Mutations of a nanobody directed at a NifU C-terminal domain protein

The starting design was a 113-residue nanobody (VHH) modelled against helices and an adjoining loop of the NIF system FeS cluster assembly NifU C-terminal domain-containing protein from unclassified Flavobacteriales. No binding measurements were used here, and every structure and effect is a prediction. Residues are numbered sequentially along each chain, not by an antibody scheme.

Target sequence: MNDSQLLNRINQGLDEVRPYLAKDGGDVTLIKITSDYVVHVRFEGACKTCDVNQMTLKLGIQESVQKFAPEIKSVETIN

Starting design: DVQLQASGGGSVQAGGSLRLSCVASQNITNFALLGWYRQVPGSQRERVALIFFGVIDYAGSVEGRFTISRDNAKNSIYLQMNNLKPEDSAVYYCRAKGSDSYWGQGTQVTVSS

The two are predicted to dock like this:
């Protein structure tokens, strides 16, 4: 698989989430993709009006990324 | 510019069931978050059940009794409420959130003991 194509599909999934975060001044940054297909992201800013808990937020991002890049095993957050 | 129409509320005895419906004027796949909240007078609106990109999140007080679902073809979200208790009495509001947040007008649920 072409690494740039995988990166593009991962970013498509992250871009689906970004409008939800941006209203509150938040964002999500792709930090790395491991060789075993784990995507690591960092949340930027604070989701002060975010109604979902941290686990639900992470899992929702994971579902969105996997919609475009089904080979991704999980999305994990980094402080 | 997004309209949400909530319906299905009413009066039931404790232990009863109700099903709430909310119809959106736009495609509900446009929204990151869909859900139901409730409010009693004098209190803040509280989370009941949410769908966030397909991940479902319930308040602990309703888990096992309430089920949220969606029908994308009908632009609708639903809340099946079983084993209702008097403390479930409230105005129930549906919500759709992407960058902006939209709320339905509310539907009253009253559970008598």
């Amino acid at each position: 698989m072409n690494d740039s194509q995988l990166l593009n599909r991962i970013n498509q999934g992250l871009d689906e989430v970004r409008p939800y975060l941006a209203k509150d001044g938040g964002d999500v940054t792709l930090i790395k993709i491991t060789s075993d297909y784990v995507v690591h992201v960092r949340f930027e800013g604070a989701c002060k009006t975010c109604d979902v808990n941290q686990m639900t937020l992470k899992l929702g991002i994971q579902e969105s990324v996997q919609k475009f890049a089904p080979e991704i095993k999980s999305v994990e957050t980094i402080n | 510019d997004v309209q949400l129409q909530a319906s299905g509320g009413g009066s039931v005895q404790a232990g009863g069931s109700l099903r709430l419906s909310c119809v959106a004027s736009q495609n509900i796949t446009n929204f990151a978050l869909l859900g139901w909240y409730r409010q009693v007078p004098g209190s803040q609106r509280e989370r009941v059940a949410l769908i966030f990109f397909g991940v479902i999140d319930y308040a602990g007080s309703v888990e096992g009794r309430f089920t949220i679902s969606r029908d994308n073809a009908k632009n609708s979200i639903y809340l099946q409420m079983n084993n209702l208790k008097p403390e479930d009495s409230a105005v129930y509001y549906c919500r759709a959130k992407g960058s902006d947040s939209y709320w339905g007008q509310g539907t009253q649920v009253t559970v008598s003991s």

The binder's CDR2 laid Phe52, Phe53 and Val55 across a largely nonpolar patch formed by target Val17, Tyr20, Val52, Thr56, Leu57, Leu59 and Gly60, with binder Asp57 beside target Thr56. Binder Ala32 and Lys97 also met target Tyr20. Binder Tyr37, Leu50 and Arg95 surrounded target Asp51, the arginine forming a salt bridge, and binder Asp100 paired with target Lys23.

The first design changed valine 55 to asparagine in CDR2, where the valine rested on target Thr56 and Leu59. In the prediction, this variant seemed to bind far less strongly than the starting design. No reliable bound arrangement emerged. A polar amide probably made a poor partner for the hydrocarbon side chain of target Leu59.

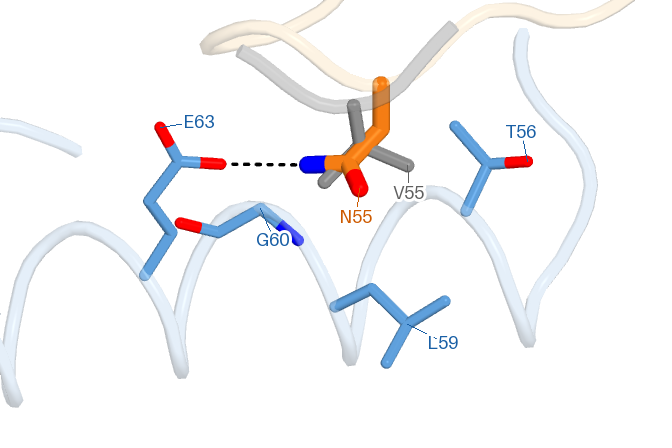
Valine 55 (gray) to asparagine (orange), with target Thr56, Leu59, Gly60 and Glu63 in blue. Only one of the repeated predictions is pictured each time, with dashes for its possible hydrogen bonds; the text counts only contacts that most of the models share.

The next mutation was alanine 32 to tyrosine, at a CDR1 position whose methyl group lay against target Tyr20. Predicted binding was greatly reduced. The binder could not be placed with confidence, perhaps because a large ring did not fit where a methyl group had already reached the target.

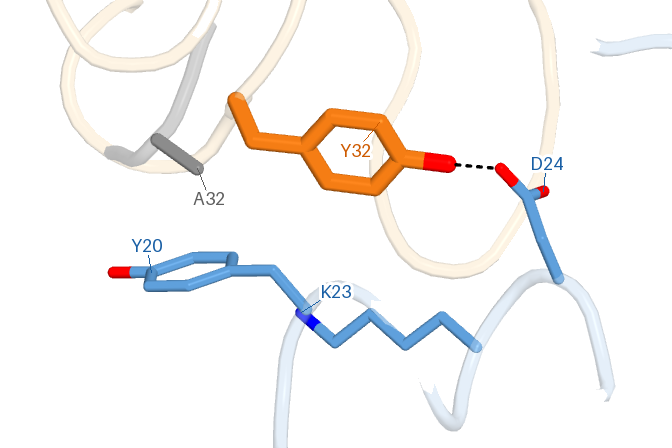
Alanine 32 to tyrosine, with target Tyr20, Lys23 and Asp24.

Leucine 33 to valine shortened a CDR1 side chain that only grazed target Tyr20, Asp51 and Val52. The variant was computed to be a much weaker binder than the starting design, and its position on the target was uncertain. Such light contacts did not explain so large a loss, although the leucine may have helped to shape its loop.

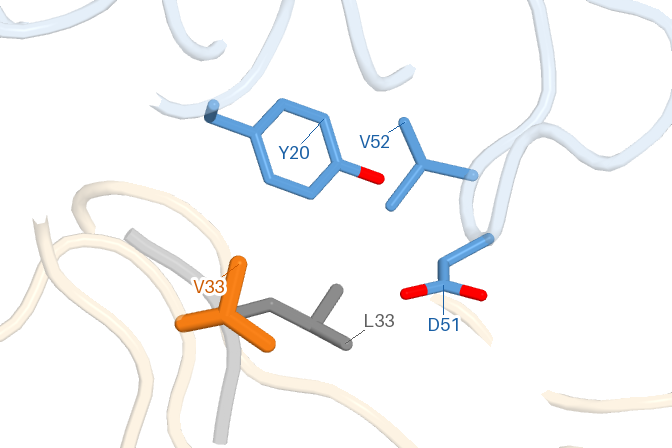
Leucine 33 to valine, with target Tyr20, Asp51 and Val52.

Glycine 98 to glutamine added a side chain in CDR3, where the glycine had made marginal contact with target Pro19 and Tyr20. Against the starting design, this was predicted to give a better binder, and it became the best design so far. Gln98 itself only brushed target Tyr20, but neighbouring binder Lys97 exchanged its hydrogen bond to that residue's backbone for a salt bridge with target Asp51. The benefit was probably indirect, since replacing a flexible glycine can change how a loop presents its other residues.

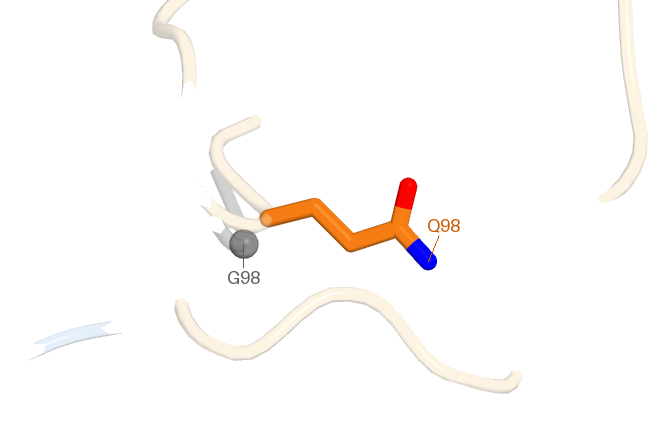
Glycine 98 to glutamine, with no target residue near enough to be drawn.

With Gln98 retained, phenylalanine 53 to tyrosine added a hydroxyl to a CDR2 ring that contacted target Glu16, Val17, Tyr20 and Gly60. The modelled variant appeared to bind far less strongly than the best design so far. Tyr53 stayed on target Val17 and Gly60 and hydrogen-bonded to the backbone of Glu16, but no longer pressed against Tyr20. The new bond may not have repaid the cost of fitting a longer, more polar group into this patch.

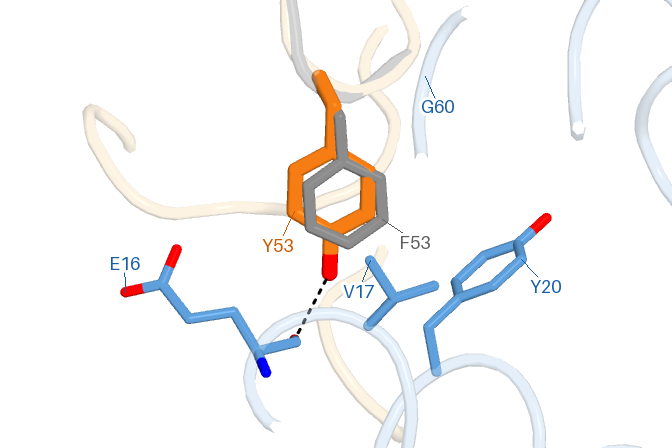
Phenylalanine 53 to tyrosine, with target Glu16, Val17, Tyr20 and Gly60.

Aspartate 57 to leucine removed a charge from CDR2, where the aspartate now only skimmed target Asn53 and Thr56. Computed binding was reduced. Leu57 did settle against target Thr56, but it could form no side-chain hydrogen bonds, which suggested that nonpolar contact was a poor match for this polar edge of the site.

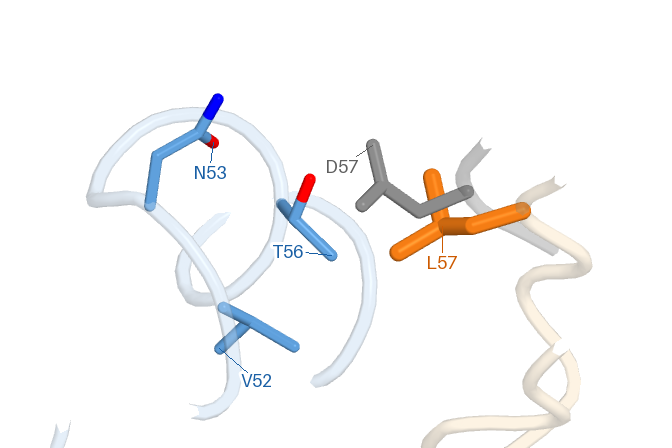
Aspartate 57 to leucine, with target Val52, Asn53 and Thr56.

Phenylalanine 53 to proline replaced the ring lying on target Glu16, Val17, Tyr20 and Gly60. This variant was predicted to be a far weaker binder than the best design so far. No dependable complex was obtained. Proline has little reach and restricts the backbone, so it may have both uncovered the patch and distorted CDR2.

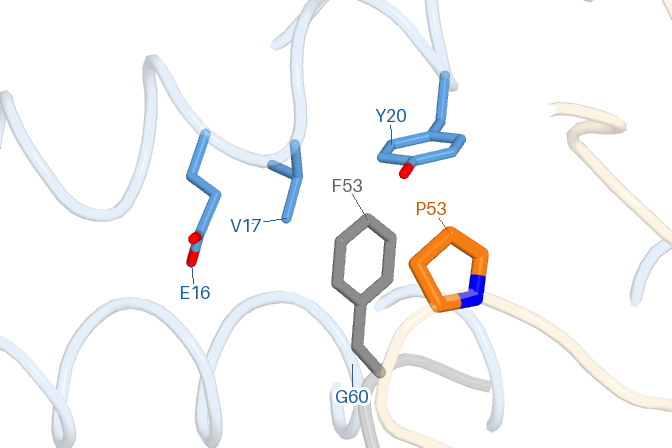
Phenylalanine 53 to proline, with target Glu16, Val17, Tyr20 and Gly60.

Valine 55 to leucine enlarged a residue that, in the best design so far, sat against target Leu59 and Glu63. The prediction was for a much poorer binder. Leu55 contacted target Leu59 and Gly60 instead, and binder Leu33 gained contact with target Tyr20. Taken with the asparagine result, this suggested that the position needed valine's compact, branched shape as well as its nonpolar character.

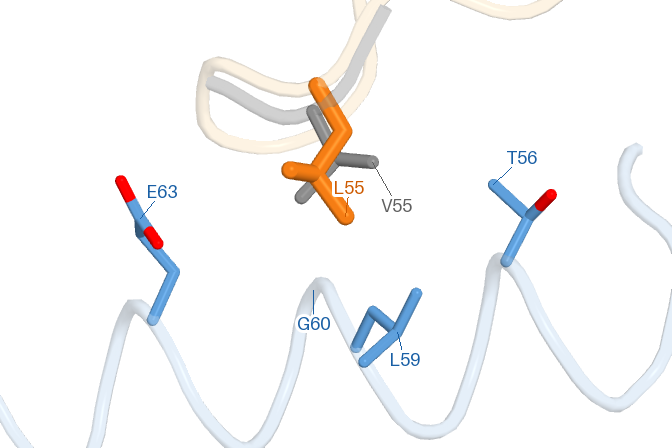
Valine 55 to leucine, with target Thr56, Leu59, Gly60 and Glu63.

Phenylalanine 52 to leucine altered the CDR2 residue at the centre of the patch, among target Tyr20, Val52, Thr56, Leu57 and Gly60. As modelled, the variant seemed to bind about as strongly as the best design so far, and it was not carried forward. Leu52 kept all these partners except Gly60. Nearby contacts shifted: binder Leu50 and Asp57 closed on target Val52 and Thr56, respectively, while binder Lys97 gave up target Asp51 and returned to the Tyr20 backbone. A bulky nonpolar group apparently sufficed here without being aromatic.

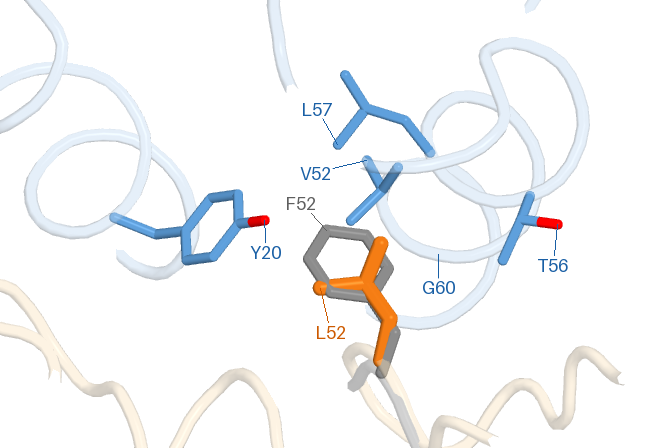
Phenylalanine 52 to leucine, with target Tyr20, Val52, Thr56, Leu57 and Gly60.

Lysine 97 to histidine changed a CDR3 residue that lay along target Tyr20 and formed salt bridges with target Asp24 and Asp51. Predicted binding fell sharply. His97 touched target Tyr20 and Lys23 but made neither bridge, probably because histidine is shorter and mostly uncharged. New hydrogen bonds from binder Tyr37 to target Asp51 and from binder Asp57 to target Asn53 did not compensate.

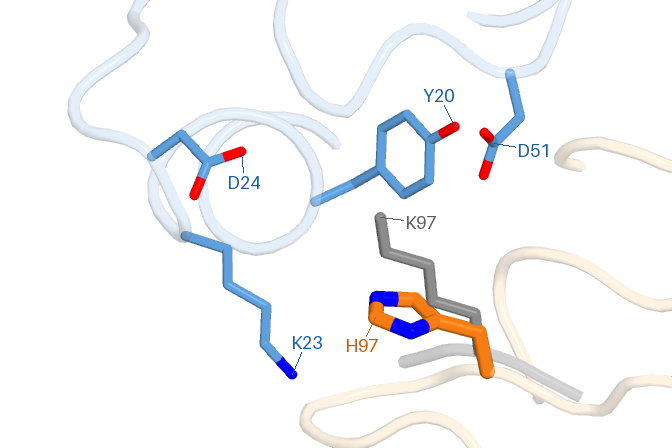
Lysine 97 to histidine, with target Tyr20, Lys23, Asp24 and Asp51.

Phenylalanine 53 to leucine put a smaller nonpolar group in place of the ring on target Glu16, Val17, Tyr20 and Gly60. The variant was computed to be a stronger binder than the best design so far, and Leu53 was carried forward with Gln98. It kept close contact only with target Val17 and Gly60, so added contact did not explain the gain. Leucine may have fitted this spot more easily than either aromatic ring, without the backbone restriction of proline.

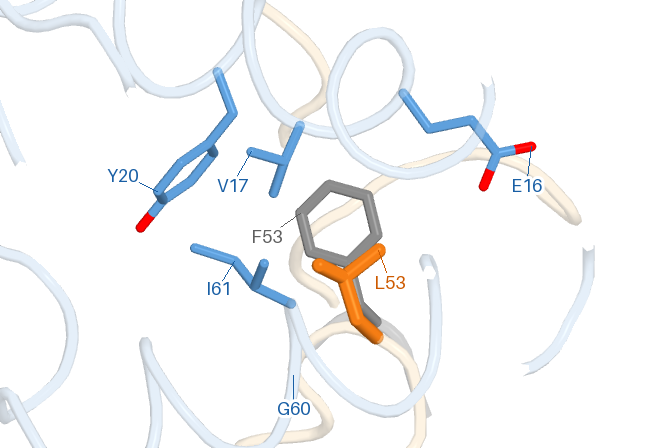
Phenylalanine 53 to leucine, with target Glu16, Val17, Tyr20, Gly60 and Ile61.

Leucine 33 to methionine was made in this new background, where the leucine leaned on both target Tyr20 and Asp51. Against the best design so far, it was predicted to leave a poorer binder. Met33 kept Tyr20 but lost Asp51, while binder Val55 gained contact with target Gly60. The flexible, unbranched chain probably filled the space between Tyr20 and Asp51 less well.

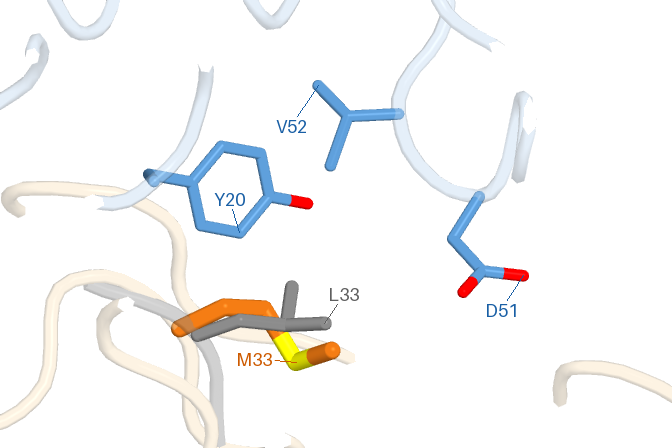
Leucine 33 to methionine, with target Tyr20, Asp51 and Val52.

Lysine 97 to isoleucine removed the charge from the side chain that ran past target Tyr20 to Asp24 and Asp51. In the model, this variant appeared to bind far less strongly than the best design so far. Like histidine, Ile97 contacted target Tyr20 and Lys23 and lost the salt bridges, and binder Leu33 lost its hold on target Asp51. Both replacements pointed to a need for positive charge within reach of the target's aspartates.

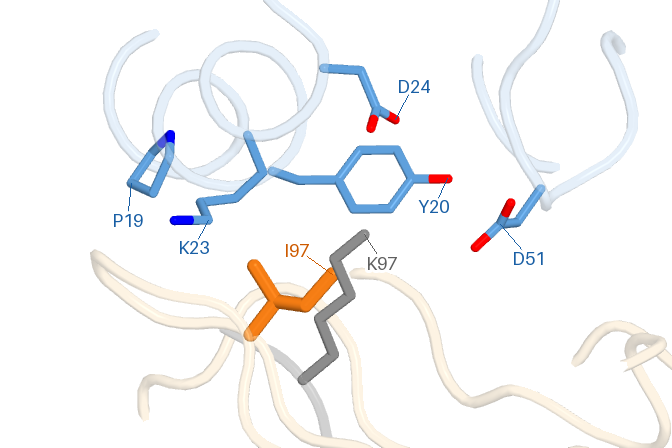
Lysine 97 to isoleucine, with target Pro19, Tyr20, Lys23, Asp24 and Asp51.

Phenylalanine 52 to arginine introduced a charge where the ring nestled among target Tyr20, Val52, Thr56, Leu57 and Gly60. Computed binding dropped steeply, and the binder had no well-defined placement. Since leucine had been tolerated, the likely cause was the burial of a long, charged side chain in nonpolar surroundings rather than the loss of the ring.

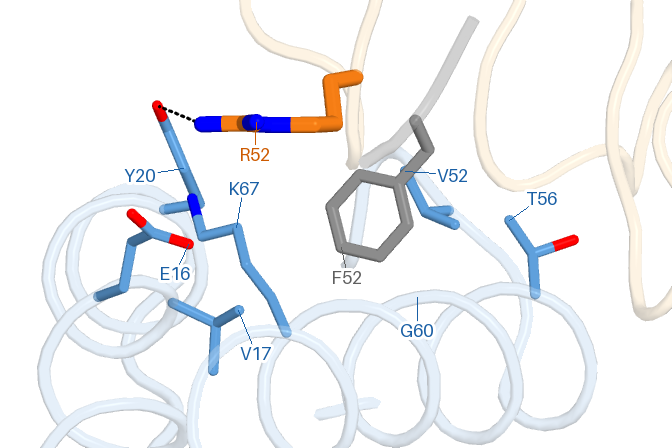
Phenylalanine 52 to arginine, with target residues including Val17, Tyr20, Val52, Thr56 and Gly60.

Leucine 33 to isoleucine moved the branch point of the side chain touching target Tyr20 and Asp51. This variant was predicted to be a weaker binder than the best design so far. Ile33 retained only Tyr20, although binder Leu50 gained contact with target Val52. Because leucine and isoleucine are isomers, shape was a likelier cause than size.

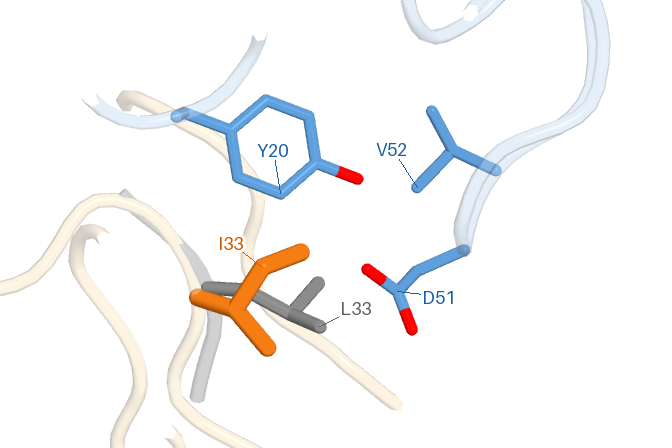
Leucine 33 to isoleucine, with target Tyr20, Asp51 and Val52.

Aspartate 57 to glutamate lengthened the acidic CDR2 residue that lightly touched target Asn53 and Thr56. The mutation was predicted to give a better binder, and it joined Leu53 and Gln98 in the best design so far. Glu57 lay against target Val52, Asn53 and Thr56, forming hydrogen bonds with the backbone and side chain of Asn53 and with Thr56. Binder Arg47, in the framework, also gained a hydrogen bond to the backbone of target Asp51. The extra methylene probably brought the carboxylate to partners that aspartate reached poorly and leucine could not hydrogen-bond with.

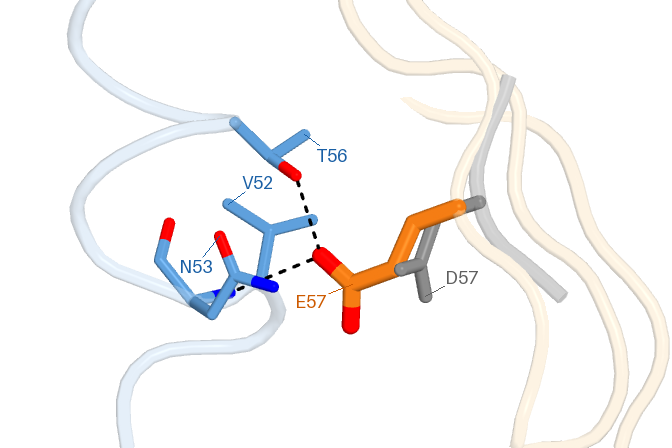
Aspartate 57 to glutamate, with target Val52, Asn53 and Thr56.

Leucine 33 to valine was then repeated, this time with the leucine seated against target Tyr20 and Asp51. The modelled variant seemed to bind less strongly than the best design so far, a milder loss than in the starting design. Val33 kept Tyr20 and lost Asp51, while binder Leu50 gained contact with target Asp51 and Val52. Methionine and isoleucine had lost the same partner, which suggested that leucine's shape was what spanned the gap.

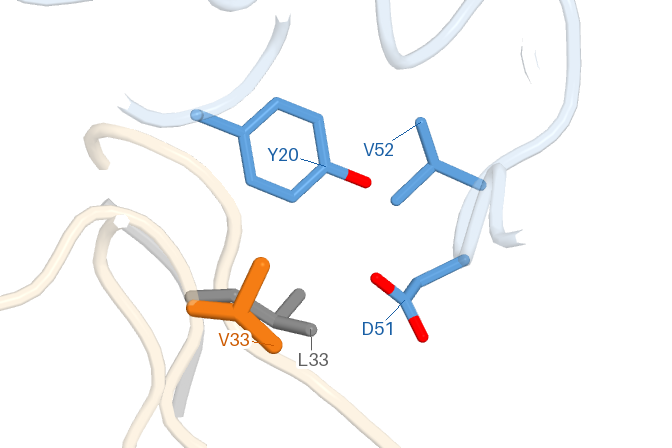
Leucine 33 to valine, beside target Tyr20, Asp51 and Val52.

The best design overall combined phenylalanine 53 to leucine, aspartate 57 to glutamate and glycine 98 to glutamine. It was predicted to bind far better than the starting design, and its interface was modelled with confidence.

Final design: DVQLQASGGGSVQAGGSLRLSCVASQNITNFALLGWYRQVPGSQRERVALIFLGVIEYAGSVEGRFTISRDNAKNSIYLQMNNLKPEDSAVYYCRAKQSDSYWGQGTQVTVSS

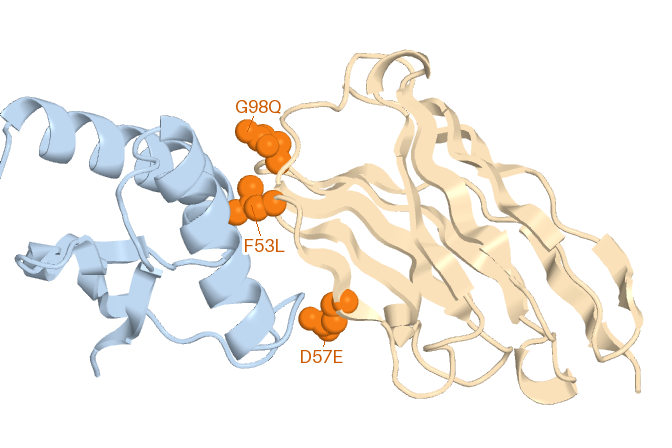
The final complex, with the target in pale blue, the binder in pale orange and the side chains that differ from the start as orange spheres.

Overall, the predictions favoured a closely fitted nonpolar centre bordered by polar side chains long enough to reach their partners. In the centre, binder position 52 suited phenylalanine or leucine against target Tyr20, Val52, Thr56 and Leu57. Binder position 53 did best with leucine over target Val17 and Gly60, and position 55 with valine beside target Leu59. In CDR1, the preferred residues were a small alanine at 32 against target Tyr20 and a leucine at 33 spanning target Tyr20 and Asp51.

At the border, the predictions favoured glutamate at binder position 57 for hydrogen bonds to target Asn53 and Thr56, lysine at 97 for target Asp24 and Asp51, and glutamine over glycine at 98. The salt bridges from binder Arg95 to target Asp51 and from binder Asp100 to target Lys23 appeared in both the starting and final designs but were not tested by mutation. The changes to avoid in the binder, according to the predictions, were added bulk at 32 or 55, arginine at 52, tyrosine or proline at 53, a polar amide at 55, leucine at 57, loss of the charge at 97, and even conservative replacements of Leu33.